User: What chemical problem does this site pose? The target is a DUF6876 domain-containing protein from an unclassified Pedobacter.

Target sequence: MQTYSNLNDHLHQFCGTVNYYKHPLGYHYTDGVQHVASRYGTYWLLADIGAYIRQNPKLKQNYSFISWTLKRCNGKGGVPGDSFTLTAEDGNYNKLFETIIPYSDFPADQLSLCFEAGVLLLPSEH

Starting minibinder: NEEEEEKKKQLKKLQVAMTRLKRLIKLFKGPNDEIKKFLLSEIEIYKNQLVELKEEVENSPDIDEELIEKVDNALEFIEKLKKILEQ

The two are predicted to dock like this:
């Protein structure tokens, strides 16, 4: 498995967006998010984020801003594993939600996204 | 064998995706046509990948009967999800 450290370090060319794409779960996402989802196979993450926001009152109360971080867990012996944590924080670094993604072939160790008032975007696009 | 490990990894990826679909179906049980169309399209994609995986496992020189059974169980599971969604 090939991994990158923080995928966001390779996404700085996305500093704004021209298009907004509608997700079936009722929010929009930017050119940068669409690129990540299609290039690195993370449309499942967009679905999970949408579902958790609809299901979780703390996330819904923070609809104006949620910081999402997908982070690879270590496997046995300290080598990179195939499971990930998905963590949501508010704008003051308080944890709102966390879950385990038991398996993904996502090729990086970390990806951060921002959800701001119904739009999912890269931090570099803010 | 590297090819057999890749097939097992592909099955695990599909099983995680189907668990995600089950959660989404439970969350959106209403008659929302847009979400229902999305979930049905996802079901069809994963079903086709499971069928392709089954063919690959069955055509392997060293047939893995346990893996075939797991793929068959996954195919039964995704069909059950489709029926739940269509109710």

Expert: The site mixes exposed aromatic and aliphatic groups with charged ones, so a binder must cover greasy surface without stranding charges. The binder's first helix runs from target Tyr103 and Asp105 past Asp48 to Ala51, while its second meets target Lys22, Pro24 and Leu25. Every structure and binding effect here is computed, not measured. The reference, meaning the best design so far, is initially the starting binder.

User: Binder Glu34 forms a salt bridge with target Lys22, and binder Ile35 touches target Leu25. True or false: E34V with I35L would outperform the reference.

Expert: False, they are predicted to tie, so the reference stays. The binder shifts, bringing Val34 against target Leu25 and Arg54, and Leu35 against target Ala51 and Gln55. New packing may offset the lost charge pairing.

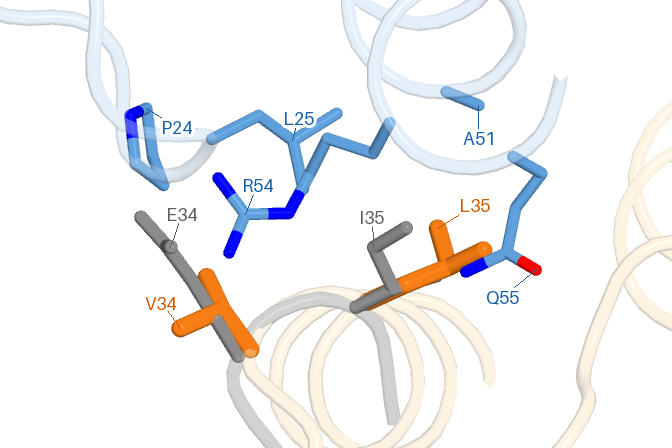
E34V and I35L near target Leu25, Ala51, Arg54 and Gln55, with poses overlaid, old side chains gray, new ones orange and target residues blue. Only one of the repeated predictions is pictured each time, with dashes for its possible hydrogen bonds; the description keeps to bonds found in a majority of the models.

User: Binder Lys13 lies against target Tyr103 and pairs with Asp105. Would K13M make the complex more or less stable?

Expert: Less stable, by prediction. Methionine touches both target residues but is uncharged, so the missing salt bridge probably explains the loss.

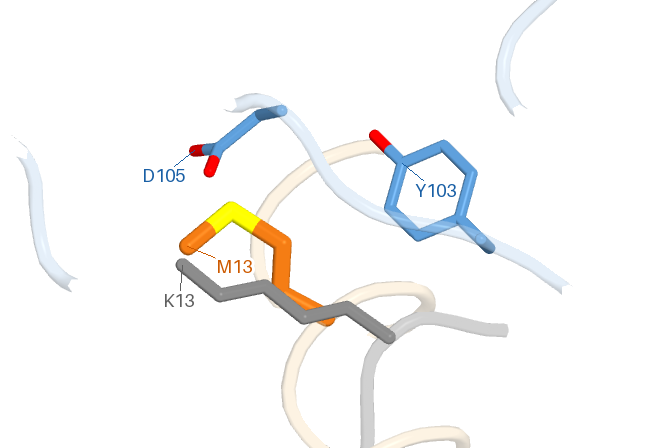
K13M beside target Tyr103 and Asp105.

User: Binder Arg23 pairs with target Asp48 and touches Tyr52. Would changing it and Lys13, through K13E and R23F, cost grip?

Expert: Yes, the modelled grip loosens greatly, and no reliable pose emerges. Both mutations remove positive charges facing target aspartates, and glutamate may add repulsion, but their effects cannot be separated.

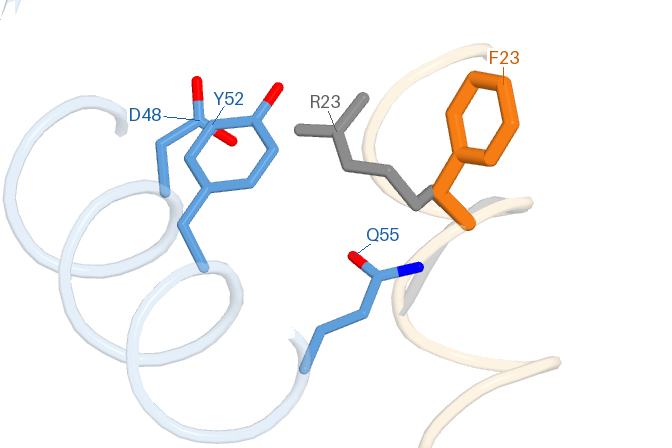
R23F overlaid on the reference pose near target Asp48, Tyr52 and Gln55.

User: Binder Leu27 rests on target Ala51 and Gln55. Would L27Y outcompete the reference?

Expert: Plausibly not; they look evenly matched in the model. Tyrosine keeps only the Gln55 contact, and binder Phe28 leaves target Leu25. The extra bulk apparently buys nothing.

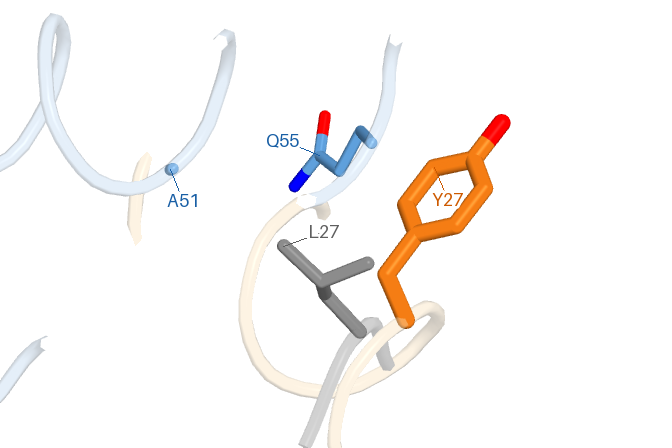
L27Y near target Ala51 and Gln55.

User: Does L27N, at that same leucine, make the binder stick better?

Expert: No, predicted binding stays roughly where it was. Asparagine also touches only target Gln55, suggesting that this pose depends little on Ala51 packing here.

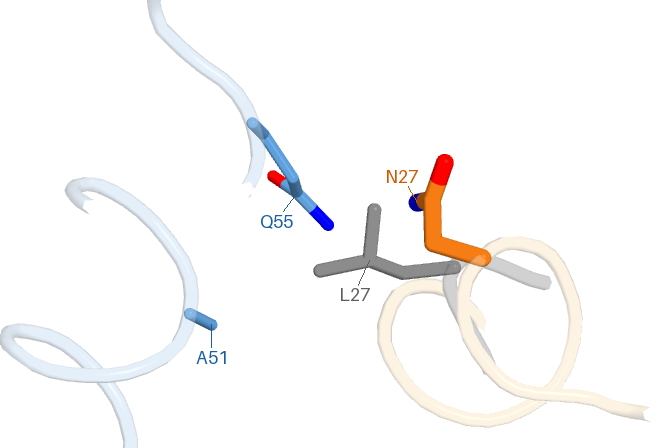
L27N near target Ala51 and Gln55.

User: True or false: E34V alone, replacing the partner of target Lys22, would outperform the reference.

Expert: False, it is predicted to underperform badly, with no dependable pose. Valine cannot make polar contacts with its side chain, and the earlier tie suggests that I35L compensated by supporting another pose.

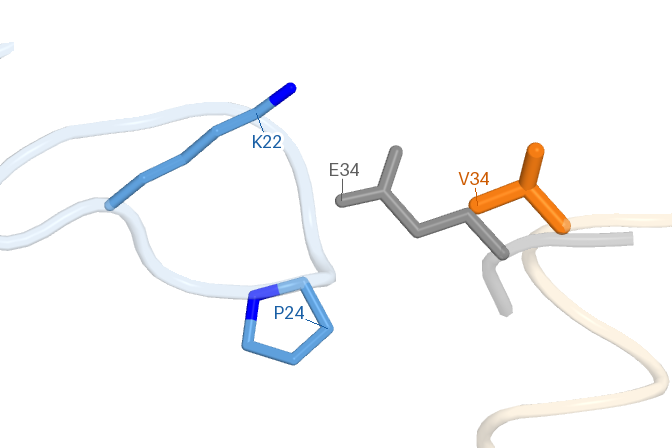
E34V overlaid on the reference pose near target Lys22 and Pro24.

User: Binder Lys12 leans on target Tyr103. Would K12F make the complex more or less stable?

Expert: Far more stable in the prediction, so it becomes the reference. Phe12 touches target Asp82, Tyr103 and Asp105, its broad ring probably covering this loop surface better than flexible lysine. The binder shifts: its Gln15 hydrogen-bonds to target Tyr103 and its Val16 packs there too, while its Lys13 gives up the salt bridge.

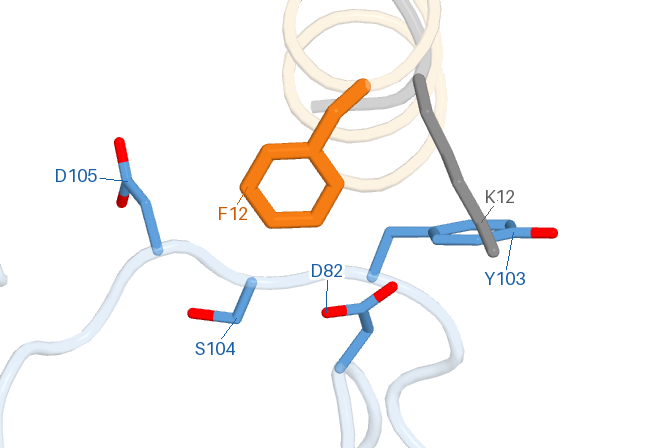
K12F near target Asp82, Tyr103, Ser104 and Asp105, with poses overlaid.

User: Binder Glu34 still pairs with target Lys22. Would E34Q cost this reference its grip?

Expert: No, the computed grip is about the same, and the mutation is not kept. Glutamine only grazes target Pro24. The salt bridge seems dispensable here, at least with a similarly sized polar replacement.

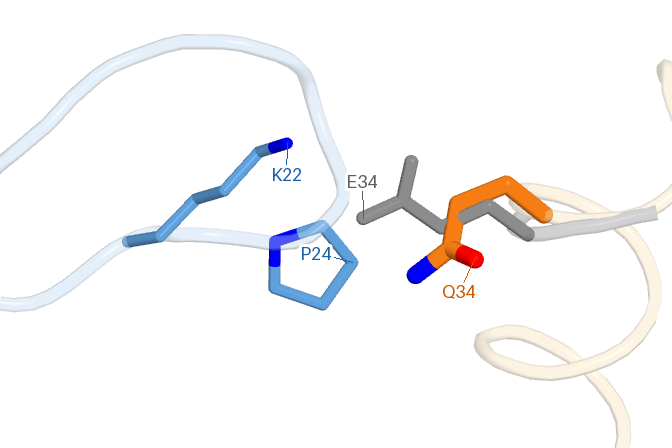
E34Q near target Lys22 and Pro24.

User: Binder Phe38 covers target His23, Pro24 and Leu25. Would F38M outcompete the reference?

Expert: No, it is expected to lose by a wide margin. Methionine reaches only Pro24, and the binder shifts, pulling its Phe12 off target Asp82 and Asp105. The ring's flat face probably helps seat the binder.

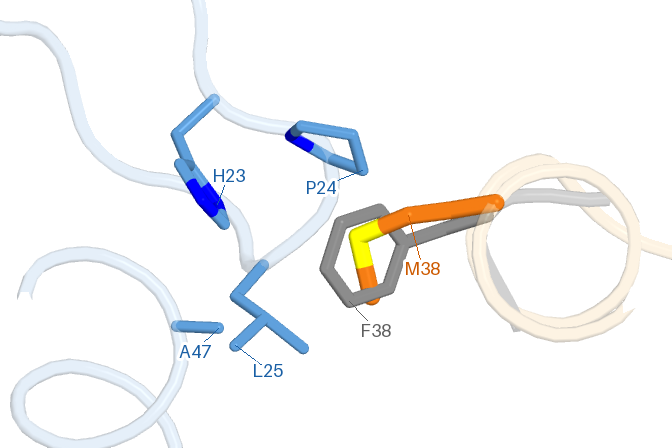
F38M near target His23, Pro24, Leu25 and Ala47.

User: Binder Gln15 packs against and hydrogen-bonds to target Tyr103. Does Q15W make the binder stick better?

Expert: No, predicted binding is far worse. Tryptophan finds no lasting contact, and in the shifted pose binder Phe12 again loses target Asp82 and Asp105. The large ring may not fit beside Tyr103.

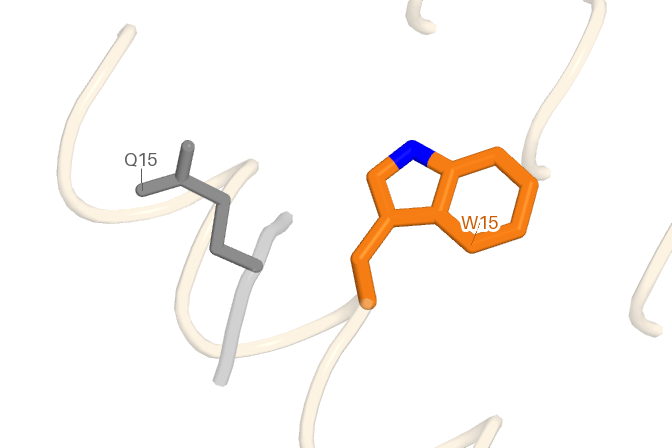
Q15W with poses overlaid and no target residue close enough to draw.

User: Binder Leu27 now touches target Leu25 and Ala51, and binder Glu34 pairs with target Lys22. True or false: L27M with E34D would outperform the reference.

Expert: False, the model has it underperforming heavily. Met27 touches target Ala47 and Ala51, Asp34 pairs with target Arg54, and binder Lys26 leaves target Gln55. These exchanges do not clearly explain so large a loss, and neither mutation is isolated.

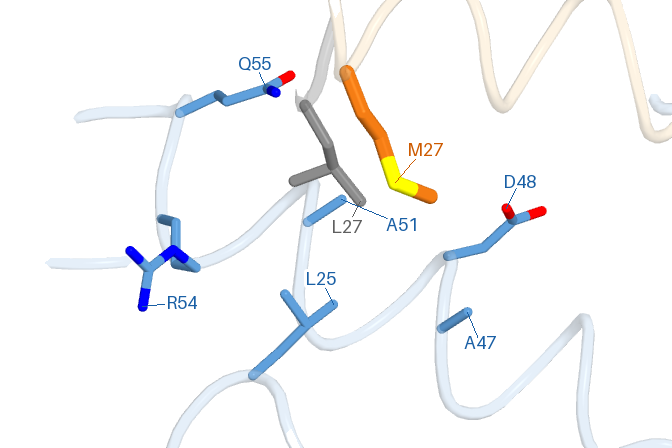
L27M near target Leu25, Ala47, Ala51 and Arg54.

User: Binder Gln15 contacts target Tyr103, while binder Arg20 lies on target Trp44 and pairs with Asp105. Would Q15I with R20I make the complex more or less stable?

Expert: Much less stable, by prediction, with no trustworthy pose. Isoleucine can supply neither the hydrogen bond nor the salt bridge, though either mutation might be responsible.

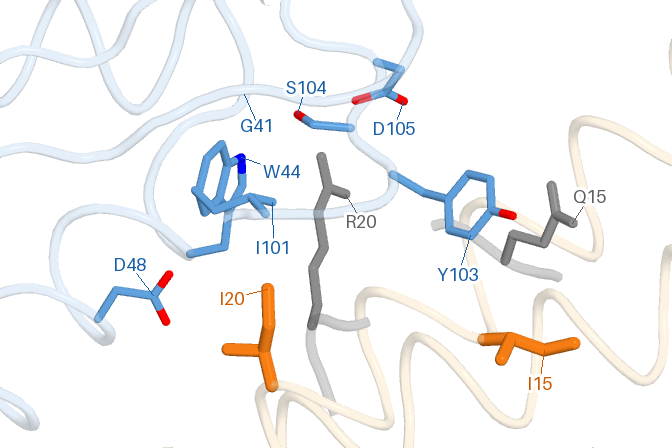
Q15I and R20I overlaid on the reference pose near target Trp44, Tyr103 and Asp105.

User: Binder Phe12 touches target Asp82, Tyr103 and Asp105, and binder Phe38 covers target His23 through Leu25. Would F12S with F38W cost grip?

Expert: Yes, the predicted grip loosens sharply. In a shifted pose, Ser12 touches only target Pro102, while Trp38 keeps the old contacts and adds target Ala47. Losing the ring at 12 is a plausible cause, but tryptophan may contribute.

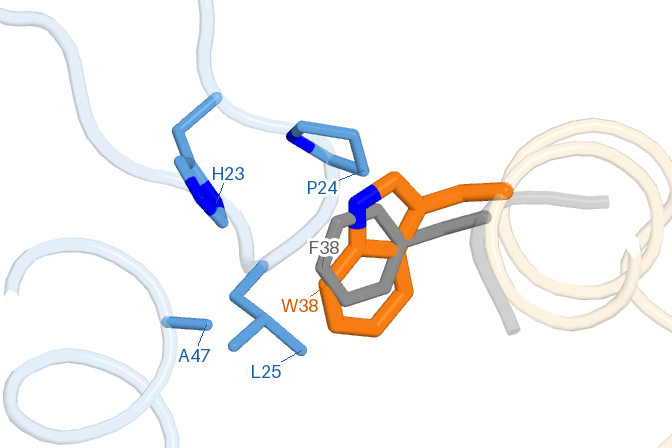
F38W near target His23, Pro24, Leu25 and Ala47.

User: Would L27V, at the binder leucine touching target Leu25 and Ala51, outcompete the reference?

Expert: No, it is expected to lose heavily. Valine meets target Arg54 and Gln55 instead, and the shift costs binder Phe12 two contacts. Position 27 tolerated change in the starting pose, but this pose may need leucine's reach, and valine also favors helices less.

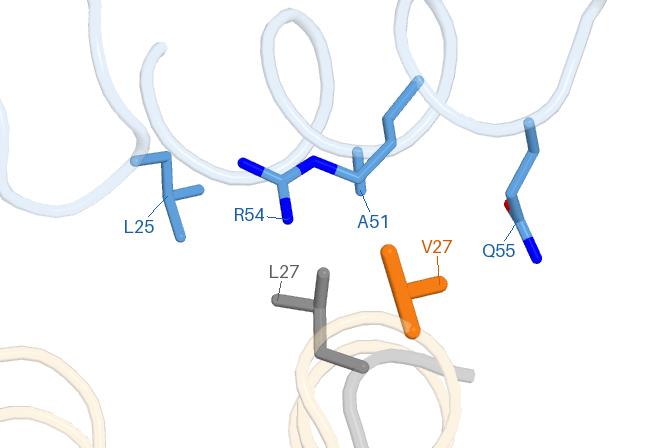
L27V near target Leu25, Ala51, Arg54 and Gln55.

User: Binder Val16 sits against target Tyr103 and Ser104, and binder Tyr46 just brushes target Trp44. Do V16Q and Y46W make the binder stick better?

Expert: No, computed binding is far worse, and the pose is uncertain. A longer polar residue may disrupt the packing at 16, or tryptophan may crowd position 46.

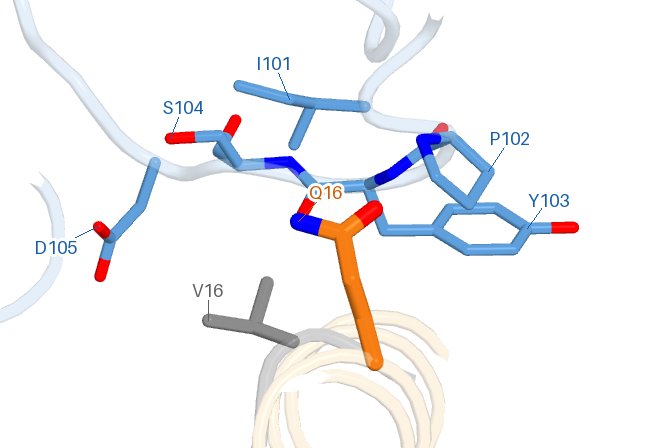
V16Q overlaid on the reference pose near target Pro102, Tyr103 and Ser104.

User: Binder Thr19 touches target Pro102, and binder Lys26 touches target Gln55. True or false: T19S with K26V would outperform the reference.

Expert: True, it is predicted to outperform it and becomes the reference. Ser19 meets target Tyr103, Val26 keeps the Gln55 contact, and binder Phe12 adds target Ser104. Hydrogen bonds from binder Gln15 and Arg23 to target Tyr103 and Tyr52, respectively, disappear. Smaller side chains may allow closer seating, but neither mutation can take sole credit.

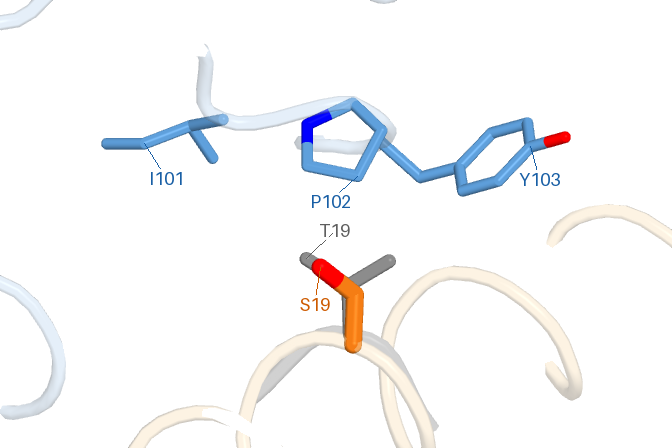
T19S near target Ile101, Pro102 and Tyr103.

User: Which design is best overall, and what does this target want?

Expert: The best carries K12F, T19S and K26V, with a confidently modelled interface and far better predicted binding than the start.

Final sequence: NEEEEEKKKQLFKLQVAMSRLKRLIVLFKGPNDEIKKFLLSEIEIYKNQLVELKEEVENSPDIDEELIEKVDNALEFIEKLKKILEQ

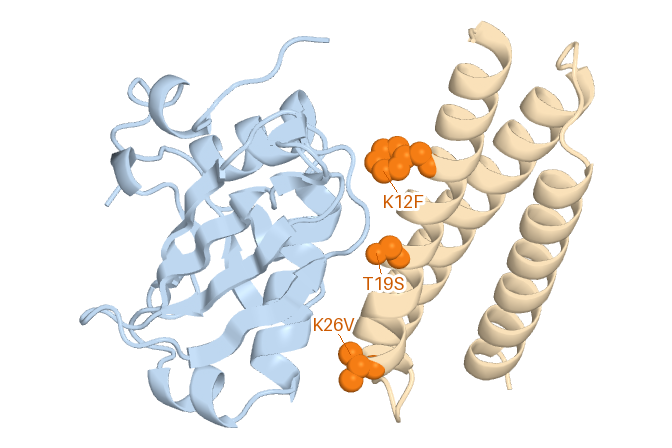
The final complex, with the target pale blue, the binder pale orange and mutated side chains as orange spheres.

The predictions favor phenylalanine at binder positions 12 and 38, the first against target Asp82 and the Tyr103 loop, the second over target His23, Pro24 and Leu25. Binder Gln15, Val16 and Ser19 gather around target Tyr103, where packing appears to matter more than the hydrogen bond. Binder Arg20 and Arg23 balance target Asp105 and Asp48, although neither is tested alone. The favored pose keeps binder Leu27 on target Leu25 and Ala51, accepts glutamate or glutamine at 34, and suits the small pair Ser19 and Val26.

The predictions argue against giving up either phenylalanine, putting tryptophan at 15, shortening 27 to valine, introducing valine alone at 34, or removing positive charges that pair with the target's aspartates.